The target is a YrhA family protein from Legionella, and the sequence used may be only one domain of it. The binder is a 94-residue helical minibinder.

Target sequence: MMSIEILIDKINDELKEYETSGIPSPTDDEELVKFKKEIKEKFNYTIPLAFEKLLSYSNGVMFNGLIIWPTQKYWLFQESFAEANSNLRETFNEDYFYFGNRDEELYIYNPNTDIYQGIEYIGETAWVEFDDPEAMFEFMLNRSLEE

Starting binder sequence: MRSLREEVIEFVERHREKVFEFFLNAYKHFRQQGLSREEAIRAVIIEQAPPIFSRRIIKRAMRSEEDRELFVNILREYFIEFEKDDDFRRRLRE

Here is the predicted structure of the unmutated complex.
Amino acid sequence: MMSIEILIDKINDELKEYETSGIPSPTDDEELVKFKKEIKEKFNYTIPLAFEKLLSYSNGVMFNGLIIWPTQKYWLFQESFAEANSNLRETFNEDYFYFGNRDEELYIYNPNTDIYQGIEYIGETAWVEFDDPEAMFEFMLNRSLEE
Amino acid sequence: MRSLREEVIEFVERHREKVFEFFLNAYKHFRQQGLSREEAIRAVIIEQAPPIFSRRIIKRAMRSEEDRELFVNILREYFIEFEKDDDFRRRLRE
């Protein structure tokens, strides 16, 4: 199974072939510290190390329908992680933490069950579960590279 | 087998709201950098389409200069259509 770093490299290598500036930069250490503090203050939540690792390679991901939200909104992303979570916790499920989507699939952490899941937005039907967040991010990235 | 034009149109119509939003936000960004209208429209398409569109469409569109320009022209037509939308124009001024 390919690591998060290798999968992001594959995505970015493909995007580089298209003369796009739509390749997210790594999140620098100062921004990551600020982000972790923001999320702890707003949501009383400590982001998983797998997400920190992902952000250290790419501040958000946007590829082939996959979105993984960045630390701050910028021209490529409509929402930051904090904004997406504020919106979805208000309009969908207030207990979940949301990491990204692909079409109508949401990728979440449910703190009541301690399970990472891919769920369908309509009906909240779980269609895939993950033992840990690294497995979830690897799945999301792999899925974006299929086809 | 569908033509590139048919695939692009189907994608945009299926994801119309998302394409509208990405056009608006990216266009504002490039205009704020000082690009002319025509420069900004092309930059929106070139800079944002590869990560936003399906991988299949992008691979197909980038196979040749001819296909790339067809892709750009289709999306320019969509941008012009979106510019006629009252909400788009209002938010652009903000």
């Amino acid at each position: 199974m390919m690591s998060i770093e290798i999968l992001i490299d594959k995505i970015n290598d493909e995007l580089k072939e298209y003369e796009t500036s739509g390749i997210p930069s790594p999140t620098d250490d100062e921004e990551l510290v600020k982000f972790k503090k923001e999320i702890k203050e707003k949501f009383n939540y400590t982001i998983p190390l797998a997400f920190e690792k992902l952000l250290s390679y790419s501040n958000g991901v946007m590829f082939n329908g996959l979105i993984i939200w960045p630390t701050q909104k910028y021209w490529l992303f409509q929402e930051s992680f904090a904004e997406a979570n504020s919106n979805l916790r208000e309009t969908f499920n207030e207990d979940y933490f949301y990491f990204g989507n692909r079409d109508e699939e949401l990728y979440i952490y449910n703190p009541n069950t301690d399970i990472y899941q891919g769920i369908e937005y309509i009906g909240e039907t779980a269609w895939v579960e993950f033992d840990d967040p690294e497995a979830m991010f690897e799945f999301m990235l792999n899925r974006s590279l299929e086809e | 087998m569908r033509s590139l034009r048919e695939e692009v149109i189907e994608f945009v119509e299926r994801h119309r709201e998302k394409v509208f939003e990405f056009f608006l936000n990216a266009y504002k960004h490039f205009r704020q950098q000082g690009l002319s209208r025509e420069e900004a429209i092309r930059a929106v398409i070139i800079e944002q389409a590869p990560p936003i569109f399906s991988r299949r469409i992008i691979k197909r569109a980038m196979r040749s200069e001819e296909d790339r320009e067809l892709f750009v022209n289709i999306l320019r037509e969509y941008f012009i259509e979106f510019e006629k939308d009252d909400d788009f124009r209002r938010r652009l001024r903000e």

The structures and the effects on binding described here are all computed; nothing was measured, and whether any of these designs really binds is unknown.

In the starting model, three of the binder's helices met the target. On helix 1, N25 hydrogen-bonded to target Q78 and H29 lay against target W75. On helix 2, E47 hydrogen-bonded to target S21, and its backbone bonded to T20. Its neighbors Q48, P50, P51 and I52 rested on a patch made of target L15, Y18, T20, M62 and W75. On helix 3, R55 formed a salt bridge with target E14 and also reached F63, N64 and L145, while I58 and M62 touched Y18. Mutations were tried on the best design so far, called the reference.

## H29M+F53Q

In the H29M+F53Q variant, recognition of the target was predicted to be much poorer, so the starting design remained the reference. H29 sits on helix 1 and F53 in the loop between helices 2 and 3. M29 kept the contact with target W75, and residue 53 only grazed target N64 before and after. The contacts do not explain so large a drop, and the two mutations cannot be separated.

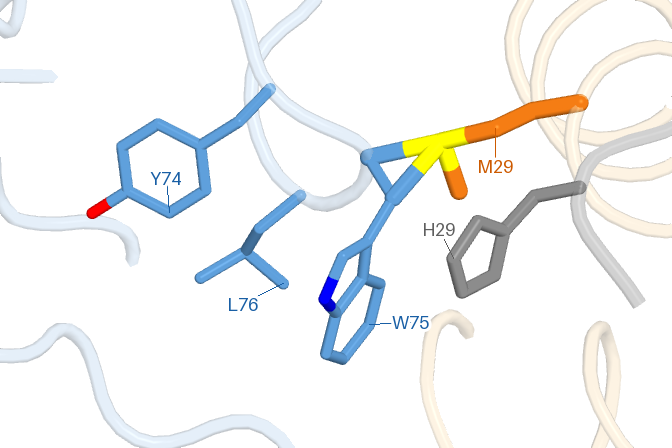
H29M beside target Y74, W75 and L76, with the old side chain gray, the new one orange and the target blue. Dashes in these pictures mark polar contacts in a single prediction; the text follows the consensus of the predictions, so the two can differ.

## P51N+K59D

If the binder is given P51N+K59D, it will likely bind the target worse, and the reference did not change. On helix 2, P51 had touched target L15 and M62. N51 left L15 but hydrogen-bonded to T20 and to the backbone of G22 and M62. On helix 3, K59 had made slight contact with target E14 and Y18, and D59 hydrogen-bonded to Y18. One possible reason is charge: K59D replaced a positive side chain with a negative one near the acidic E14.

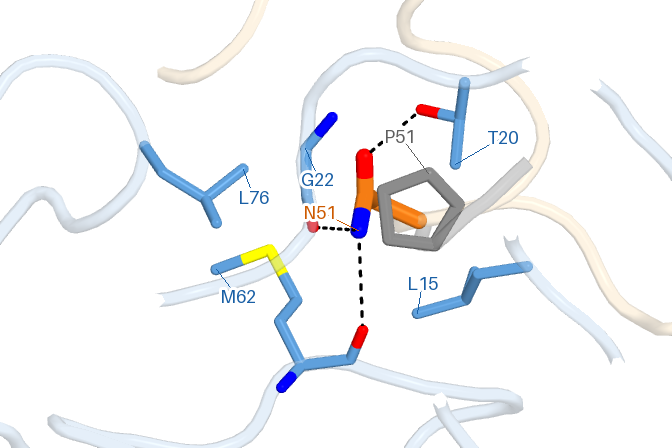
P51N among target residues L15, T20, G22, M62 and L76.

## P51I+R55T

P51I+R55T is predicted to be strongly unfavorable for binding, and the design was not carried forward. I51 gave up target L15 but touched T20, G22, M62 and L76. At the start of helix 3, T55 kept its backbone hydrogen bond to target N64 and its contact with F63, but lost the salt bridge with E14 and everything at L145. K59 picked up a salt bridge with E14. Threonine is short and uncharged, so losing arginine's reach and charge probably contributed, although P51I came with it.

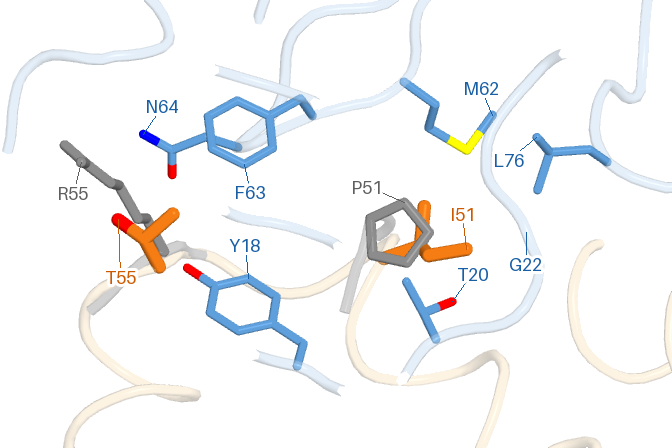
R55T and P51I near target Y18, T20, G22, M62, F63, N64 and L76.

## N25L+M62Y

When introduced into this binder, N25L+M62Y is predicted to improve binding to the target, and this design became the new reference. On helix 1, N25 had hydrogen-bonded to target Q78; L25 lay against W75 instead. On helix 3, both M62 and Y62 touched target Y18. Elsewhere, E47 gained a hydrogen bond to the backbone of G22, and K59 came into contact with E147. A nonpolar leucine probably suits the broad aromatic face of W75, but the gain belongs to the pair, since neither mutation was tried alone.

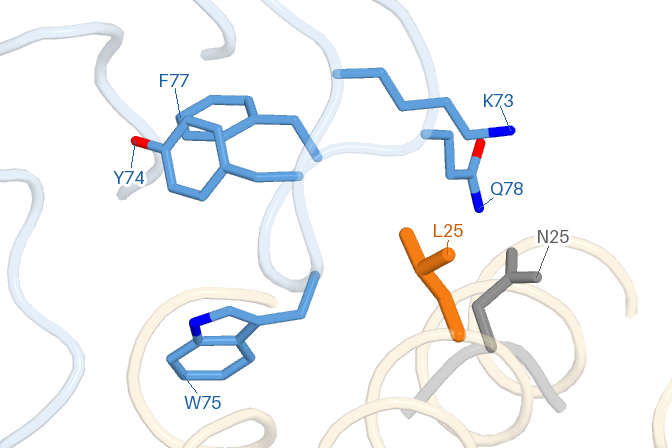
N25L close to target K73, Y74, W75, F77 and Q78.

## P50Q+P51R

The P50Q+P51R variant should bind the target less tightly than the reference, which stayed in place. Both positions are on helix 2. Q50 kept its contact with target Y18, added T20 and hydrogen-bonded to the backbone of Y18. R51 hydrogen-bonded to S21 and to the backbone of G22, but P51's contact with L15 and its backbone pairing with N64 were gone. L25 also moved off W75 to Q78. The new polar contacts did not bring a predicted gain, and which mutation was responsible is unclear.

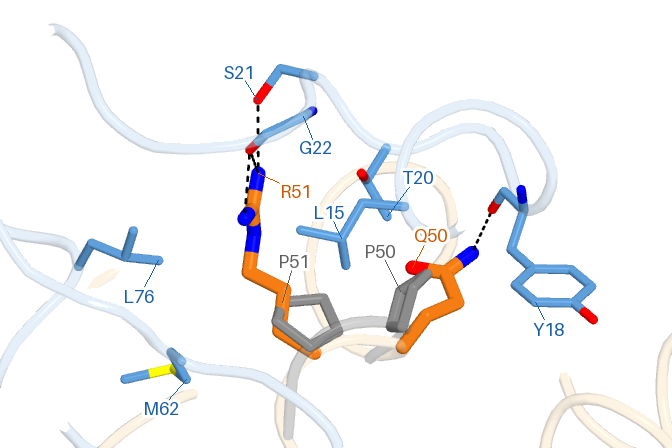
P51R and P50Q with target L15, Y18, T20, S21, G22, M62 and L76.

## E47H+R55Q

In the E47H+R55Q variant, recognition of the target was predicted to be much poorer, and the reference was kept. On helix 2, H47 still hydrogen-bonded to target S21 but no longer to the backbone of G22. Q55 held F63, N64 and the backbone bond to N64, while the salt bridge with E14 and the contacts with L145 and E147 disappeared. Glutamine carries no charge to pair with E14, which probably accounts for part of the loss. L25 and F30 also came away from W75.

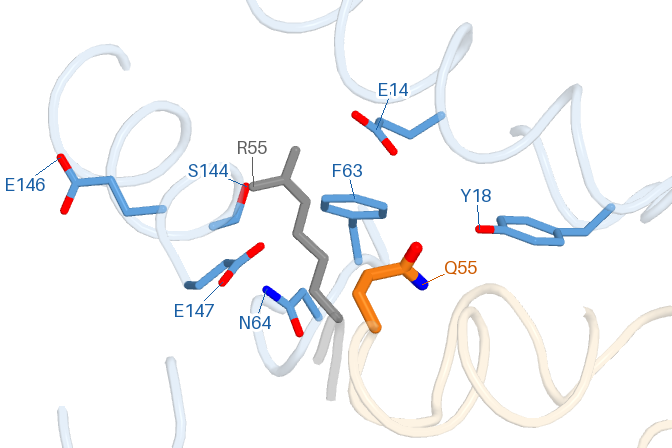
R55Q facing target E14, Y18, F63, N64, S144, E146 and E147.

## R55Y+Y62N

If the binder is given R55Y+Y62N, it will likely bind the target much worse, so neither mutation was kept. Both residues are on helix 3. In the reference, R55 paired with target E14 and reached F63, N64, L145 and E147, and Y62 touched Y18. The model could not place either new side chain with confidence, so there are no reliable new contacts to compare, and the cause stays open.

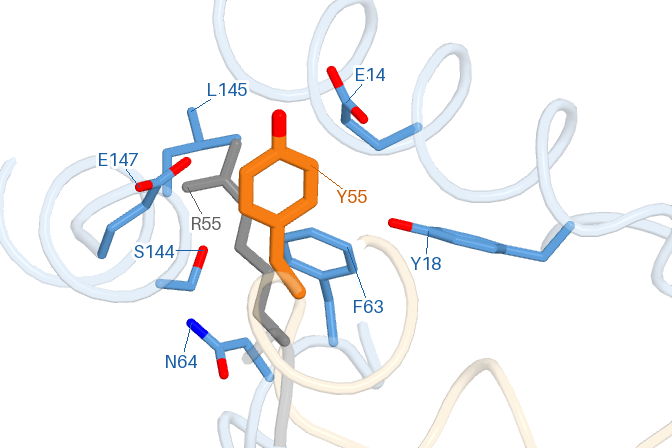
R55Y around target E14, Y18, F63, N64, S144, L145 and E147.

## F53H+R55H

F53H+R55H is predicted to be strongly unfavorable for binding, leaving the reference as it was. H53, in the loop, met target N64 as slightly as F53 had. H55 hydrogen-bonded to E14, touched Y18, F63 and N64, and kept its backbone bond to N64. It lost the salt bridge with E14 and the hydrogen bond to the backbone of L145. Histidine is shorter than arginine and usually uncharged, so it is probably a weaker partner for E14.

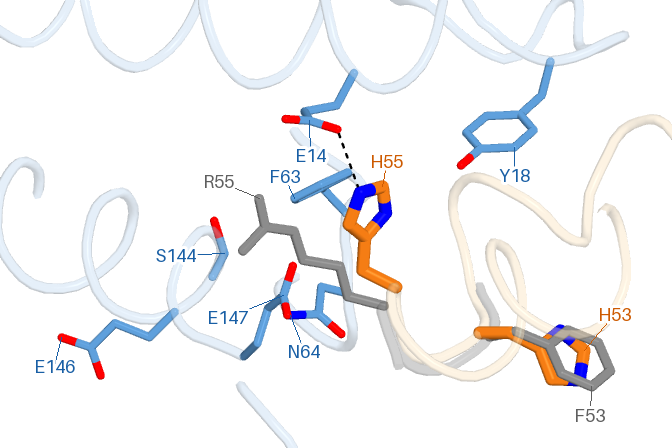
R55H and F53H by target E14, Y18, F63, N64, S144, E146 and E147.

## I52R+R55W

When introduced into this binder, I52R+R55W is predicted to impair binding to the target severely, and the reference was unchanged. On helix 2, R52 kept I52's contact with target M62 and added a hydrogen bond to the backbone of L76. W55 hydrogen-bonded to E14 and touched Y18, F63 and N64, but the salt bridge and the L145 contacts were gone. Tryptophan offers size without the positive charge, a likely part of the problem. F22 also lost M62 and Q78, so I52R may share the blame.

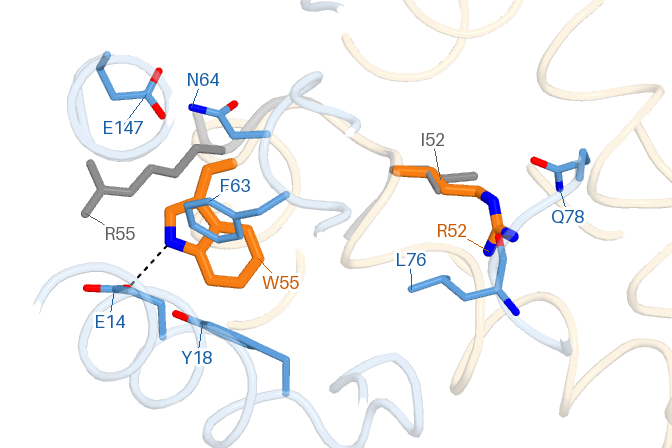
R55W and I52R near target E14, Y18, F63, N64, L76, Q78 and E147.

## Q48I+R68Y

The Q48I+R68Y variant should bind the target about as well as the reference, and it was not carried forward. On helix 2, Q48 had hydrogen-bonded to the backbone of target W75; I48 lay against W75 instead. On helix 4, R68 had made slight contact with E19, and Y68 had no lasting contact with the target. The nonpolar contact may simply have made up for the lost hydrogen bond, though opposite effects from the two mutations could also cancel.

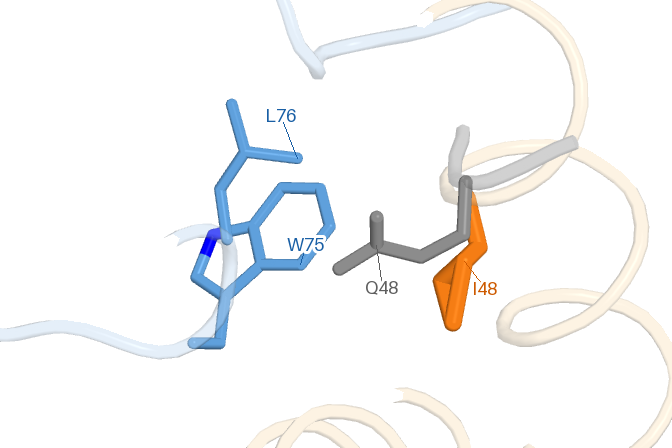
Q48I against target W75 and L76.

## Q48I+P51R

In the Q48I+P51R variant, recognition of the target was predicted to be better, and this design became the reference. I48 again exchanged a hydrogen bond to the backbone of target W75 for nonpolar contact with that residue. R51 hydrogen-bonded to S21 and to the backbone of G22, touched M62 and L76, and kept the backbone pairing with N64. It gave up L15. Since Q48I beside R68Y had changed little, R51 probably contributed through its added polar contacts, but it was not tested alone.

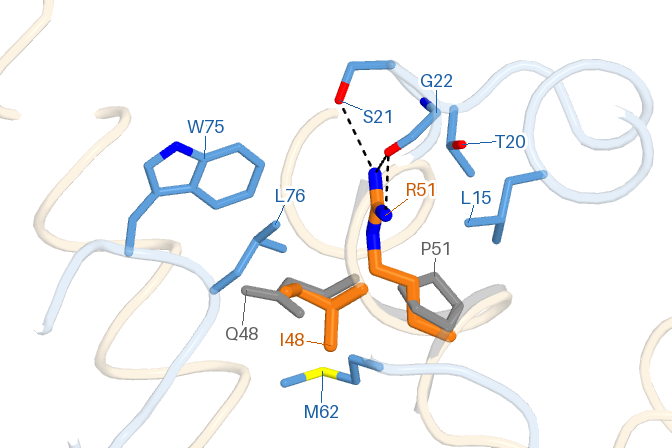
P51R and Q48I amid target L15, T20, S21, G22, M62, W75 and L76.

## P50I+F53D

If the binder is given P50I+F53D, it will likely bind the target much worse, and the reference held. I50 left target T20, kept Y18, and gained E14, F63 and a backbone pairing with N64. In the loop, D53 formed a salt bridge with target R102 but sat close to D103, which has the same charge. That repulsion may have offset the new salt bridge. I48 also lost its contact with W75, and the shares of the two mutations cannot be divided.

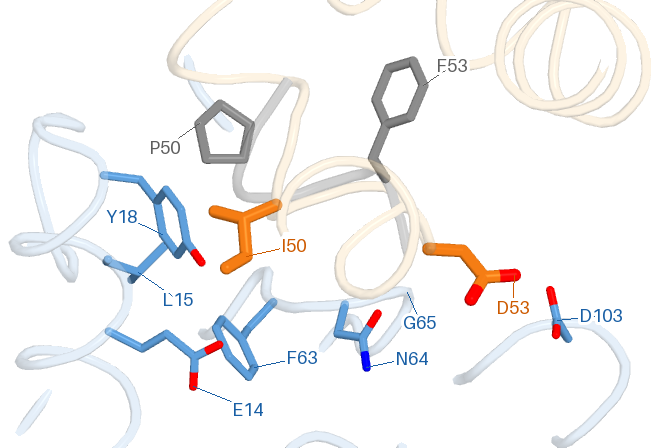
P50I and F53D near target E14, L15, Y18, F63, N64, G65 and D103.

## E47I+Y62Q

E47I+Y62Q is predicted to be strongly unfavorable for binding, so the design was dropped. E47 had hydrogen-bonded to target S21 through its side chain and touched T20 and W75. I47 kept W75 and gained E19 and L76, but made no hydrogen bonds. Q62 still touched Y18. Isoleucine cannot replace glutamate's polar contacts with S21, which is a likely reason for part of the loss.

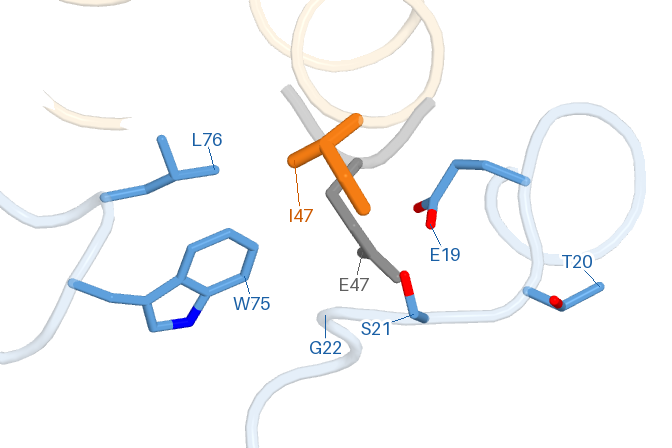
E47I and the target residues E19, T20, S21, G22, W75 and L76.

## F22M+Y62P

When introduced into this binder, F22M+Y62P is predicted to impair binding to the target severely, and the reference stood. On helix 1, F22 had covered target M62, L76 and Q78, while M22 touched only M62. P62 kept contact with Y18, but I52 lost M62. The flat aromatic ring of F22 probably covered this patch better than methionine does, though Y62P may have done harm as well.

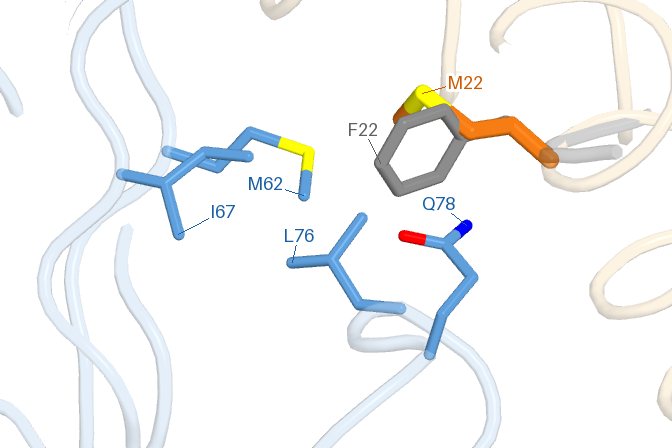
F22M next to target M62, I67, L76 and Q78.

## S54T+R55H

The S54T+R55H variant should bind the target less tightly than the reference, which was retained. T54, in the loop, made the same slight contact with target N64 as S54. H55 kept F63, N64 and L145 and gained a hydrogen bond to the backbone of E146, but its salt bridge with E14 was gone. Losing that charge pairing is the likeliest reason. I48 also came off W75.

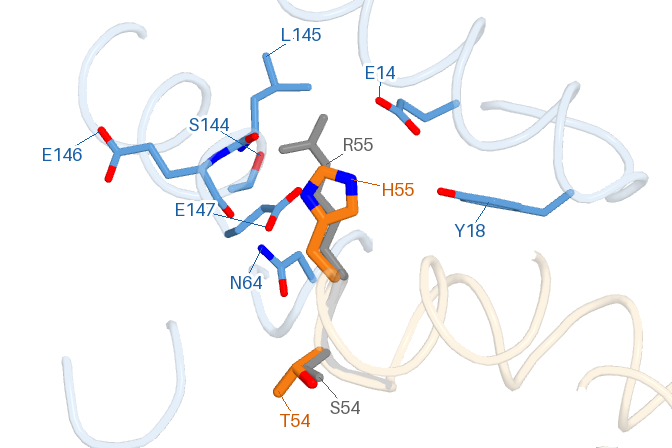
R55H and S54T with target E14, Y18, N64, S144, L145, E146 and E147.

## F30I+I48N

In the F30I+I48N variant, recognition of the target was predicted to be poorer, and the reference stayed. F30, on helix 1, had lain against target W75, but I30 had no lasting contact with the target. N48 still touched W75, though it is polar where I48 was nonpolar. Both changes probably weakened the nonpolar surroundings of W75, and E47 lost its contact there too.

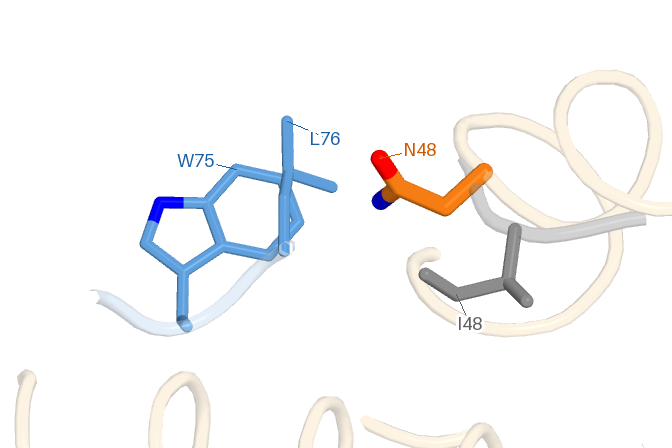
I48N beside target W75 and L76.

## F53W+R55N

If the binder is given F53W+R55N, it will likely bind the target worse, so the reference did not move. W53 met target N64 only slightly, as F53 had. N55 hydrogen-bonded to the backbone of S144 and E146 and kept its own backbone bond to N64, but lost E14 and L145. Asparagine is shorter and uncharged, so the missing salt bridge probably mattered. K59 also lost its salt bridge with E147.

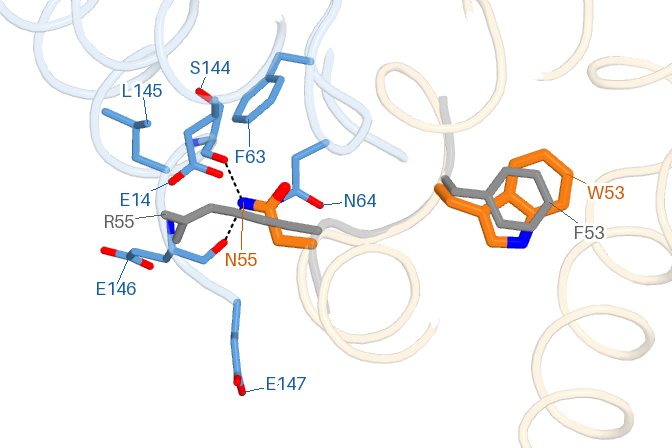
R55N and F53W around target E14, F63, N64, S144, L145, E146 and E147.

## E47S+R55Y

E47S+R55Y is predicted to be strongly unfavorable for binding, and the reference was kept. S47 lost the hydrogen bonds to target S21 and the contacts with T20 and W75, leaving only a faint touch on L76. Y55 hydrogen-bonded to E14 and touched F63, N64, L145 and E147, but could not form the salt bridge. Serine is probably too short to do E47's work, so both positions may have contributed.

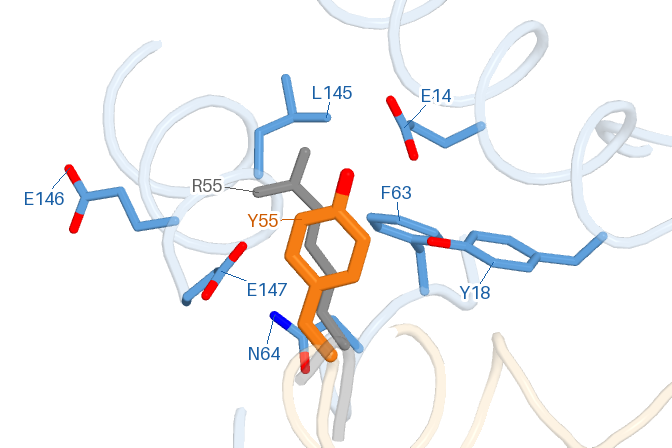
R55Y close to target E14, Y18, F63, N64, L145, E146 and E147.

## The final design

The best design overall was the Q48I+P51R variant, which also carries N25L+M62Y. It is predicted to bind far better than the starting design, and its interface was modelled with confidence.

Final binder sequence: MRSLREEVIEFVERHREKVFEFFLLAYKHFRQQGLSREEAIRAVIIEIAPRIFSRRIIKRAYRSEEDRELFVNILREYFIEFEKDDDFRRRLRE

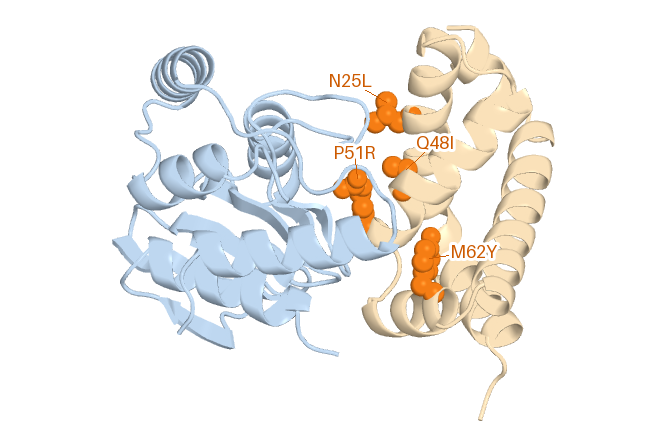
The whole final complex, target pale blue and binder pale orange, with the side chains that differ from the start as orange spheres.

## What this target wants from a binder

The predictions favor a long, positively charged side chain at position 55, facing target E14. Every replacement of R55 lost the salt bridge and came out worse, even those that kept a hydrogen bond to E14, although each came with a second mutation.

Position 47 favors glutamate, which reaches target S21. Histidine, isoleucine and serine were all predicted to be far worse, again always in pairs.

Around target W75, the predictions favor nonpolar and aromatic side chains: L25, F30 and I48. F22 appears to do similar work over M62, L76 and Q78. H29 also seems worth keeping, though its contacts do not show why.

At position 51, arginine looks useful for S21 and G22, but it was part of one better design and one worse one, so its partners matter. Proline is the safer choice at position 50, where glutamine and isoleucine both appeared in worse designs. Tyrosine is favored at position 62, facing Y18, though it was never tested alone.

The main things to avoid are removing the charge at 55, shortening or neutralizing 47, and placing negative charge near the target's acidic residues. Changes at F53 never helped, but its slight contacts give no clear reason.